# Nanobody Recognition of an Archaeal Elongation Factor 1-beta

A phenylalanine on a loop between two strands is the most distinctive residue of the site considered here, on elongation factor 1-beta from a Euryarchaeota archaeon. The binder is a nanobody of 123 residues, numbered sequentially rather than by an antibody convention. Every structure and every effect on binding described here comes from computation, not experiment.

Target sequence: MGSVAVTFRVMPDDPETDLERLKSRIRERLTGSLRDLREQPVAFGLTAILAVALVSDAEGGSDRLEETLAAIPGVGSVETIDVTLV

Starting nanobody: EVQLVESGGGLVQPGGSLTLSCAASGFILGNNPSAWYRQAPGKKRELVAGIFNSGSINYMDSVKGRFTISRDNAKNSVYLQMNSLRAEDTAVYYCATMLQIRRGGYSTNITLWGQGTLVTVSS

Folding the sequences together gives this model.
């Protein structure tokens, strides 16, 4: 059973979004998978959350997590920015 | 070819008004975060106004109440209505948008910039 570390960049939908609450929601939704959360300032006054999660290397694993993250209140978009076998 | 094209800049008297337009071509703006920046000679480029995925809007303090950003998806465009213009508003104004691209199993946001349009506020 192979695993990959996937890094998602989670963009808030508003520069005034409470980032600590957003991080808490991400931890809750990705319980067991989540390895890391950190903030990354980006353009337009937004601060993104970088979330590193372990997923199965089976097709669709990271897509499911991406959809889960995109459904969190306060999320404007989700990018998959890195995939590394572990 | 994807691009943003600004128009509407020019010479205007203090207290006057201008409408800047930013037309997207080669892609659909949709709810993409978009912004107007400006850069005066010898100064850093600064964020003037932003409009975000949710439709939330943010302005720099010195333009609040005078400038209005808007998005018209039917025209695939972002606008900046500038009223009560002052000499310190003189700058090159740039439109920018975040464009999400998918490549294989990845998606990424890039920032796409227009060429700029000059606004001069002078008596």
């Amino acid at each position: 059973m192979g695993s990959v570390a996937v890094t998602f960049r989670v963009m808030p939908d508003d520069p005034e979004t409470d980032l600590e609450r957003l991080k808490s929601r991400i931890r809750e939704r990705l319980t067991g998978s989540l390895r890391d959360l950190r903030e990354q300032p980006v353009a337009f006054g937004l601060t993104a959350i970088l979330a590193v999660a372990l997923v199965s290397d089976a097709e669709g694993g990271s897509d499911r997590l991406e959809e889960t993250l995109a459904a969190i209140p306060g999320v404007g978009s989700v990018e998959t920015i890195d995939v590394t076998l572990v | 070819e994807v691009q943003l094209v600004e128009s509407g800049g020019g010479l205007v008297q203090p207290g006057g008004s201008l409408t800047l337009s930013c037309a997207a071509s080669g892609f659909i703006l949709g709810n993409n975060p978009s912004a107007w920046y400006r850069q005066a000679p010898g100064k850093k480029r600064e964020l003037v106004a932003g409009i975000f995925n949710s439709g939330s809007i943010n302005y720099m303090d010195s333009v609040k109440g005078r400038f209005t950003i808007s998005r018209d998806n039917a025209k695939n465009s972002v606008y900046l209505q500038m009223n009560s213009l002052r000499a310190e508003d003189t700058a090159v104004y740039y439109c920018a948008t975040m464009l999400q691209i998918r490549r294989g199993g990845y998606s990424t946001n890039i920032t796409l910039w227009g060429q700029g349009t000059l606004v001069t506020v002078s008596s």

In the starting model, target F44 is surrounded by the binder's P33, A35, Y37, L47, F52, A96, M98 and T111. The nanobody's CDR2 loop meets the target loop at D13 to P15, while CDR3 follows the target strand from V78 to V83. Each variant is made from, and compared with, the best design so far, called the incumbent. Residues belong to the binder unless assigned to the target.

## 1. A96L+Q100K

What A96L+Q100K does to predicted binding, relative to the starting design, is reduce it sharply. In CDR3, A96 rests against target F44 and Q100 hydrogen-bonds to the backbone of target V78. The variant cannot be placed reliably on the target. Leucine may crowd the phenylalanine, but its effect cannot be separated from the lysine's.

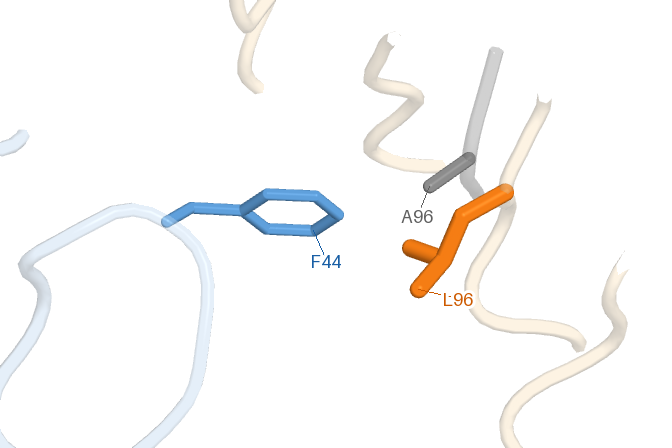
A96L beside target F44, with the old side chain in gray, the new one in orange and the target in blue. The close-ups each come from a single predicted structure, whose polar contacts are dashed; the text follows the consensus of the predictions, so the two can differ.

## 2. A96W

Set against the incumbent, A96W is predicted to bind far more weakly. Changing this one neighbor of target F44 is enough to leave the binding mode uncertain. The likely reason is steric: an indole replacing a methyl group would take space that the target's ring needs.

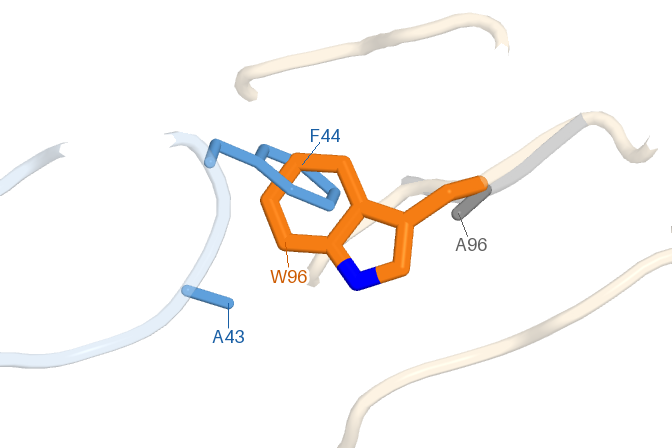
A96W overlaid on the earlier pose, with target A43 and F44.

## 3. Y106G+N109Y

For Y106G+N109Y, the computed affinity declines. In CDR3, Y106 lies along target T80 to V83, and N109 hydrogen-bonds to target E79 through both side chain and backbone. No dependable model of the new complex emerges. Glycine removes packing surface and tyrosine cannot reproduce the short amide's geometry, so either could contribute.

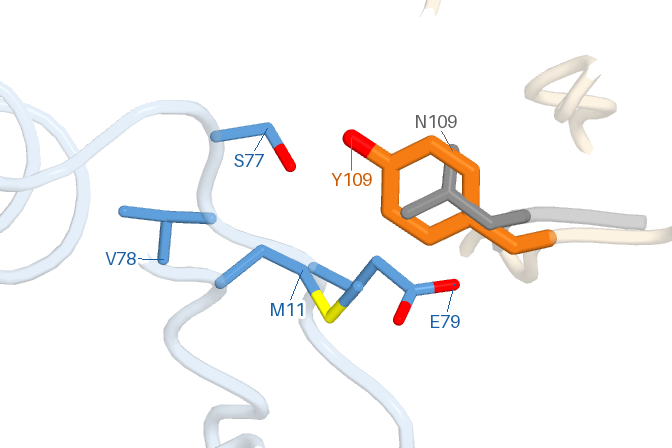
N109Y overlaid on the earlier pose, with target M11 and S77 to E79.

## 4. F52S+T97E

Relative to the incumbent, F52S+T97E is predicted to disfavor complex formation strongly. F52 in CDR2 touches target P15, F44 and L46, whereas T97 in CDR3 only grazes target F44. The variant's contacts are unresolved, but losing an aromatic ring and adding a charge both seem ill suited to this nonpolar patch.

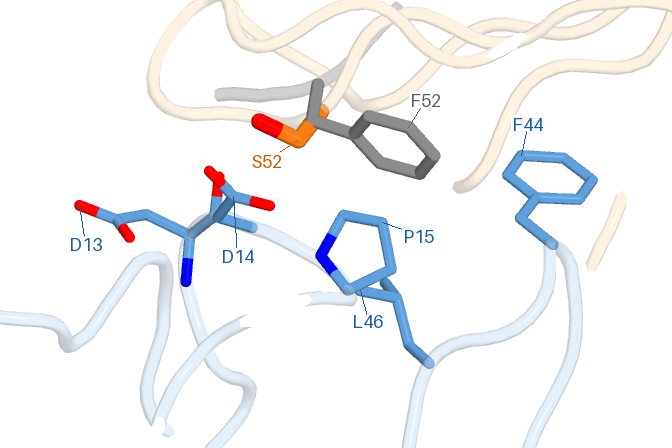
F52S overlaid on the earlier pose, with target D13 to P15, F44 and L46.

## 5. A35L+M98I

The modelled effect of A35L+M98I is a large reduction in binding. A35 in CDR1 adjoins target F44, and M98 in CDR3 spreads across target M11, A43, F44 and L46. The variant finds no convincing orientation, perhaps because leucine overfills the pocket or branched isoleucine cannot follow methionine's flexible path.

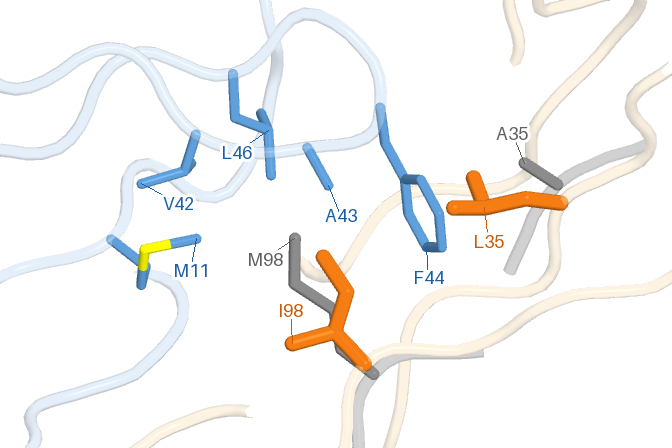
A35L+M98I overlaid on the earlier pose, with target M11, V42 to F44 and L46.

## 6. P33E

Of P33E and the incumbent, the variant is expected to bind much more weakly. Proline in CDR1 offers target F44 a nonpolar surface; with glutamate, the complex is no longer well defined. The cost of stripping water from a carboxylate beside a phenyl ring is a plausible cause.

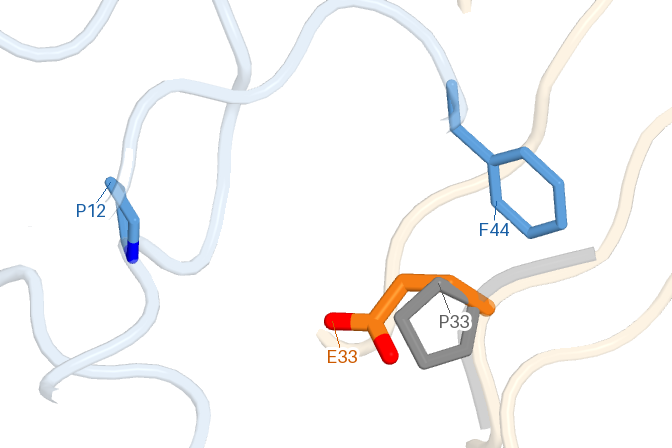
P33E overlaid on the earlier pose, with target P12 and F44.

## 7. A35Y+N58I

For A35Y+N58I, predicted affinity falls steeply. A35 borders target F44, while N58 in CDR2 scarcely reaches target P15. The new contacts cannot be assigned. Both variants that enlarge A35 fare badly, which suggests limited room there, although each carries a second mutation.

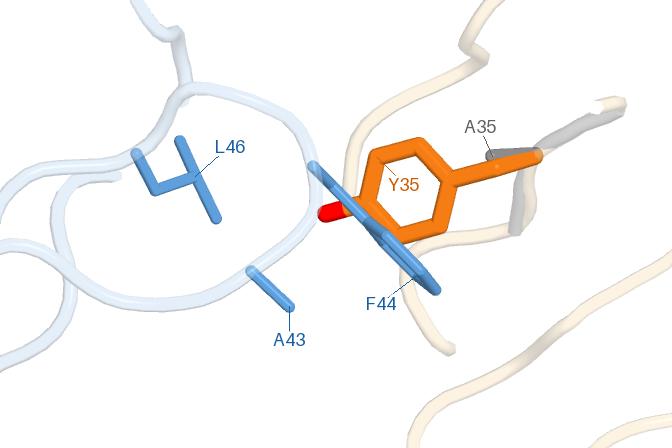
A35Y overlaid on the earlier pose, with target A43, F44 and L46.

## 8. N53G+N109W

In the computation, N53G+N109W seems to disfavor association with the target. N53 in CDR2 sits against target D13 and G76, and N109 bonds to target E79. The variant's placement is uncertain. Glycine may give up useful packing, and tryptophan, like tyrosine, may be too bulky for the polar site at 109.

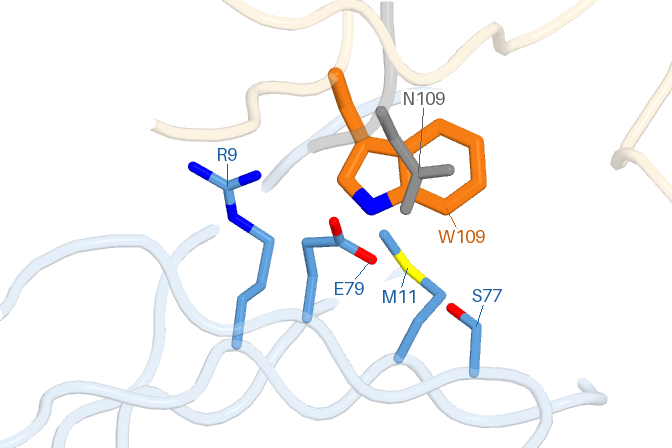
N109W with target R9, M11, S77 and E79.

## 9. Y106R

What Y106R does to predicted binding is improve it greatly, and the variant becomes the incumbent. Arginine keeps tyrosine's contacts with target T80 and V83 but not those with target I81 and D82. S54 gains a backbone-to-backbone hydrogen bond with target D13, while S56 and M98 lose some packing and S107 loses its side-chain bond to target T80.

These contacts do not explain the gain. A positive charge may suit this acidic face of the target, although R106 forms no salt bridge.

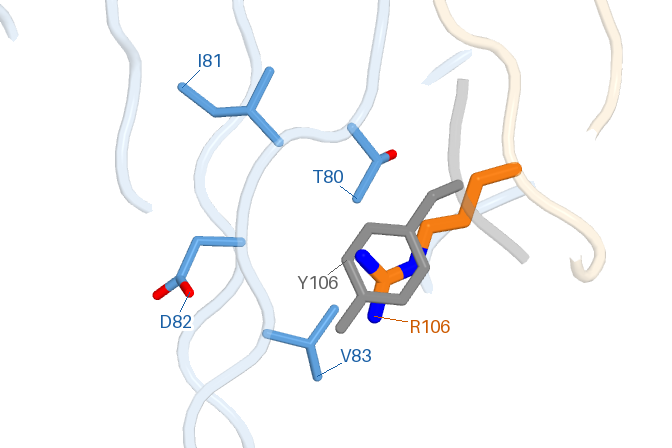
Y106R with target T80 to V83.

## 10. N58R+T108V

Compared with the incumbent, N58R+T108V is predicted to bind more tightly, and both mutations are carried forward. Where asparagine hardly met target P15, arginine lies against it and forms a salt bridge with target E16. Position 108 in CDR3 is marginal both before and after, near target E79. Arginine's reach and charge are the likelier explanation, though neither mutation is tested alone.

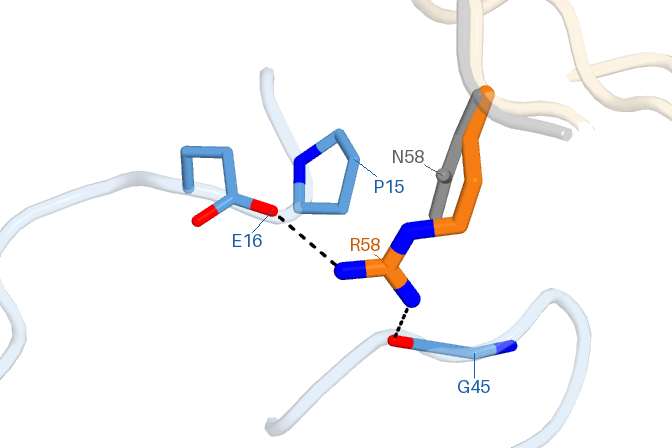
N58R with target P15, E16 and G45.

## 11. R58H+Q100F

For R58H+Q100F, computed affinity drops sharply. Histidine still touches target P15 but loses the salt bridge to target E16. Phenylalanine leans on target E79 and has no polar group to replace glutamine's bond to the target V78 backbone. The binder also shifts, costing N53 and S54 contacts with target D13. Added packing apparently fails to repay these losses.

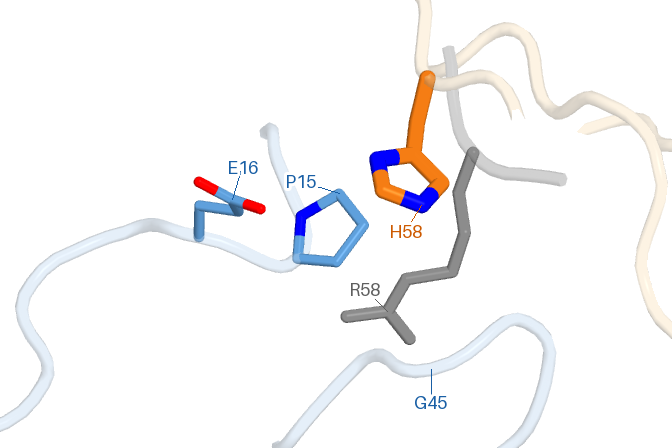
R58H with target P15, E16 and G45.

## 12. S54H+R106V

Relative to the incumbent, S54H+R106V is expected to disfavor complex formation. In CDR2, histidine stays against target D13 but with less hydrogen bonding than serine. Valine contacts target T80 to D82, where arginine met target T80 and V83. Loss of the small hydroxyl, the positive charge or both may be responsible.

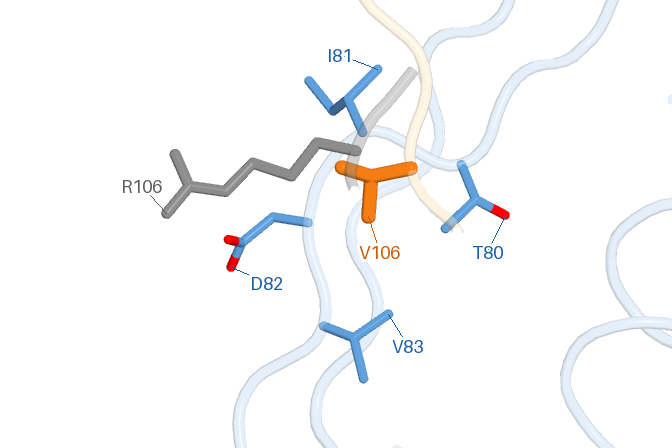
R106V with target T80 to V83, the old binder overlaid on the new pose.

## 13. R102H+N109E

The predicted effect of R102H+N109E is to reduce binding severely. In CDR3, R102 loses its salt bridge to target E66, and histidine only brushes target E79. E109 pairs with target R9 but gives up asparagine's hydrogen bonds to target S77 and E79. The binder moves and CDR2 sheds contacts, so the new ion pair seems a poor exchange.

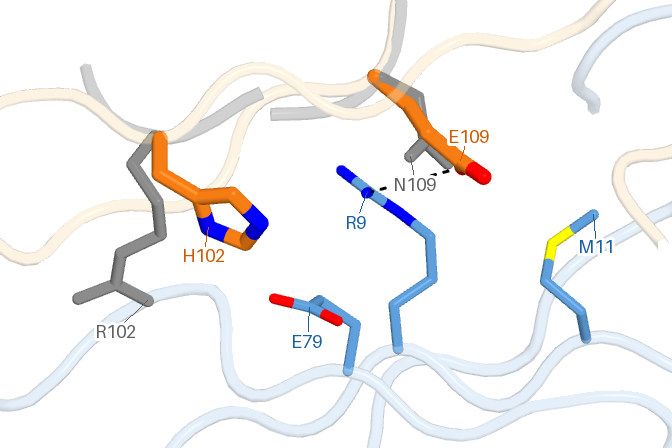
R102H+N109E with target R9, M11 and E79, the old binder overlaid on the new pose.

## 14. S34L+R58T

Against the incumbent, S34L+R58T is modelled as the weaker binder. Position 34 in CDR1 has little contact with target F44 in either form. Threonine at 58 loses the salt bridge to target E16 and most of the contact with target P15, consistent with a preference for a long, basic side chain.

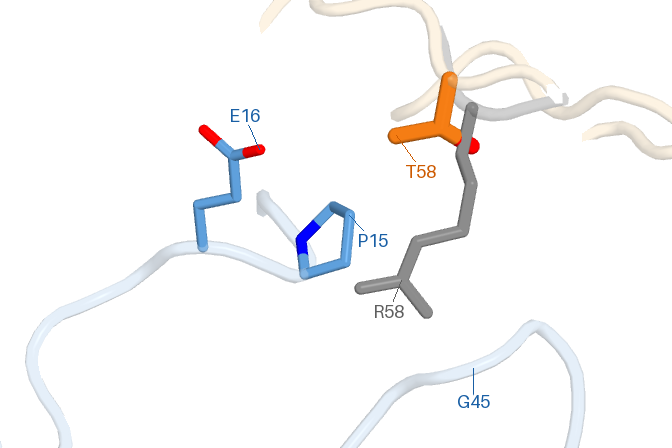
R58T with target P15, E16 and G45.

## 15. S107R+N109R

For S107R+N109R, expected affinity declines greatly. R107 and R109 form salt bridges with target E66 and E79, respectively, but R109 also approaches the like charge of target R9. Serine's backbone pairing with target T80 disappears, as do asparagine's hydrogen bonds and the Q100 bond to target V78. Extra charge pairs seem unable to offset the repulsion and the disturbed fit along the strand.

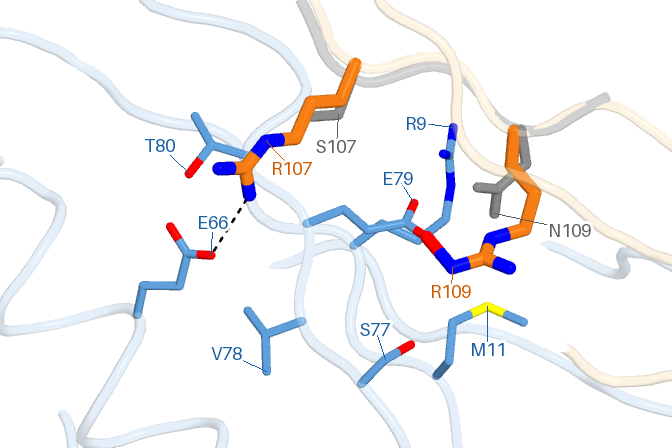
S107R+N109R with target R9, E66 and S77 to T80, the old binder overlaid on the new pose.

## 16. M98K+S107Y

M98K+S107Y is computed to work strongly against complex formation. M98 lies on target M11 and F44, while S107 hydrogen-bonds to target E66 and T80. The variant yields no trustworthy arrangement. Lysine probably brings charge into a nonpolar contact, and tyrosine may fit poorly beside the strand.

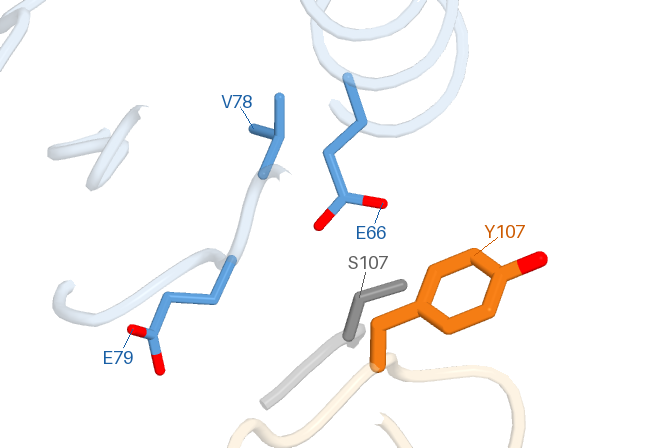
S107Y overlaid on the earlier pose, with target E66, V78 and E79.

## 17. Q100N+S107R

What Q100N+S107R does to modelled binding is improve it, and both mutations join the incumbent. The shorter amide at 100 keeps the bond to the target V78 backbone and adds packing against target S77. R107 preserves backbone pairing with target T80 and rests against target E66, bonding to it through the arginine's own backbone.

Since S107R is accommodated here, N109R becomes the likelier cause of the loss in variant 15. Neither of the present mutations can be credited alone.

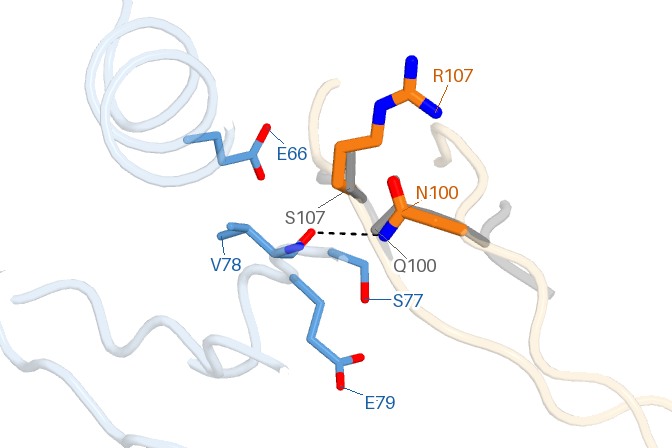
Q100N+S107R with target E66 and S77 to E79.

## 18. P33L

P33L and the incumbent are predicted to bind about equally, so proline stays. Leucine maintains the contact with target F44; F52 loses its own, while N53 gains a backbone bond to target D13. The contrast with P33E suggests that nonpolar character matters more here than the proline ring.

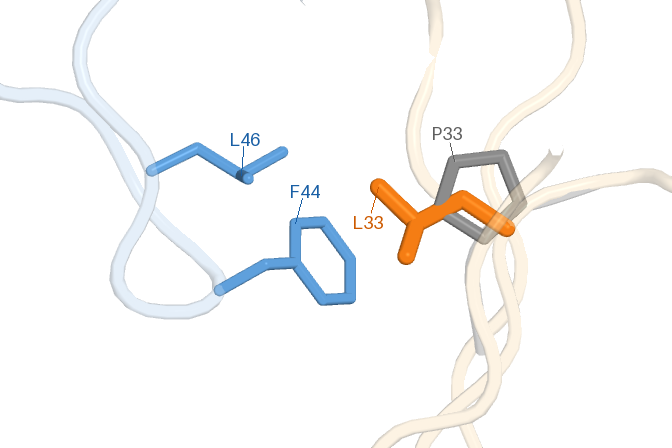
P33L with target F44 and L46.

## 19. N53L+R103I

For N53L+R103I, predicted affinity declines. Leucine touches target D13 and G76 as asparagine does, and position 103 in CDR3 makes no lasting contact in either form. S54 even gains packing against target D14, and R102 a salt bridge to target E66, so the contacts leave the decline unexplained.

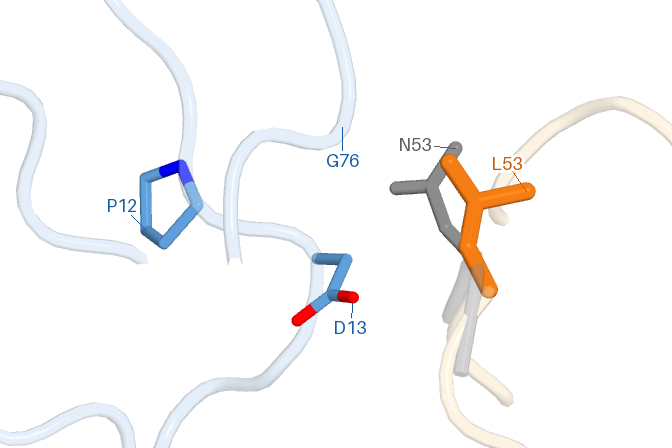
N53L with target P12, D13 and G76.

## What the target asks of a binder

The best design carries N58R+Q100N+Y106R+S107R+T108V. Its interface is modelled with confidence, and its predicted binding is far better than that of the starting nanobody.

Final sequence: EVQLVESGGGLVQPGGSLTLSCAASGFILGNNPSAWYRQAPGKKRELVAGIFNSGSIRYMDSVKGRFTISRDNAKNSVYLQMNSLRAEDTAVYYCATMLNIRRGGRRVNITLWGQGTLVTVSS

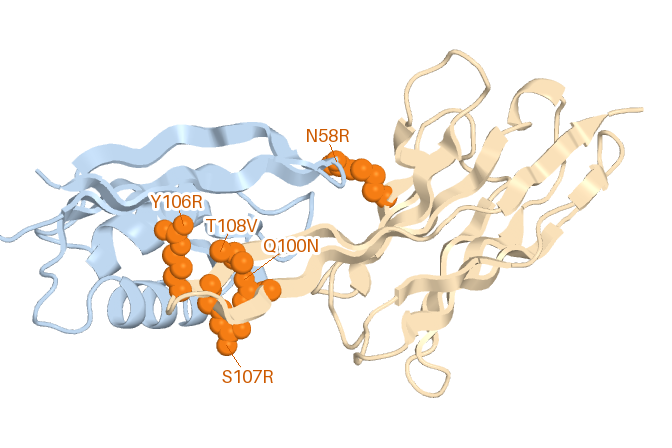
The final complex, with the target in pale blue, the binder in pale orange and the side chains that differ from the start as orange spheres.

The predictions favor a close-fitting, uncharged pocket for target F44, with alanines at 35 and 96, aromatic Y37 and F52, flexible M98, and L47 and T111 completing the lining. Position 33 accepts proline or leucine. Single mutations argue against bulk at 96 and negative charge at 33; the case for keeping A35, F52 and M98 rests on paired mutations, and 37, 47 and 111 are untested.

Around the pocket, the models favor compact hydrogen-bonding side chains: S54 and S56 at target D13 and D14, N100 at the target V78 backbone, and N109 at target S77 and E79. Every variant with an aromatic or charged residue at 109 fares worse, though always alongside another mutation.

Arginine is favored at selected positions facing the acidic periphery. The evidence is clearest at 106 and less direct at 58, 102 and 107. Individual salt bridges vary between models: in the final complex, R58 contacts target P15 and the target G45 backbone rather than target E16, and R102 pairs with target D63. The predictions therefore favor positive charge at the rim, provided it stays out of the pocket, avoids target R9 and preserves the backbone pairing between position 107 and target T80.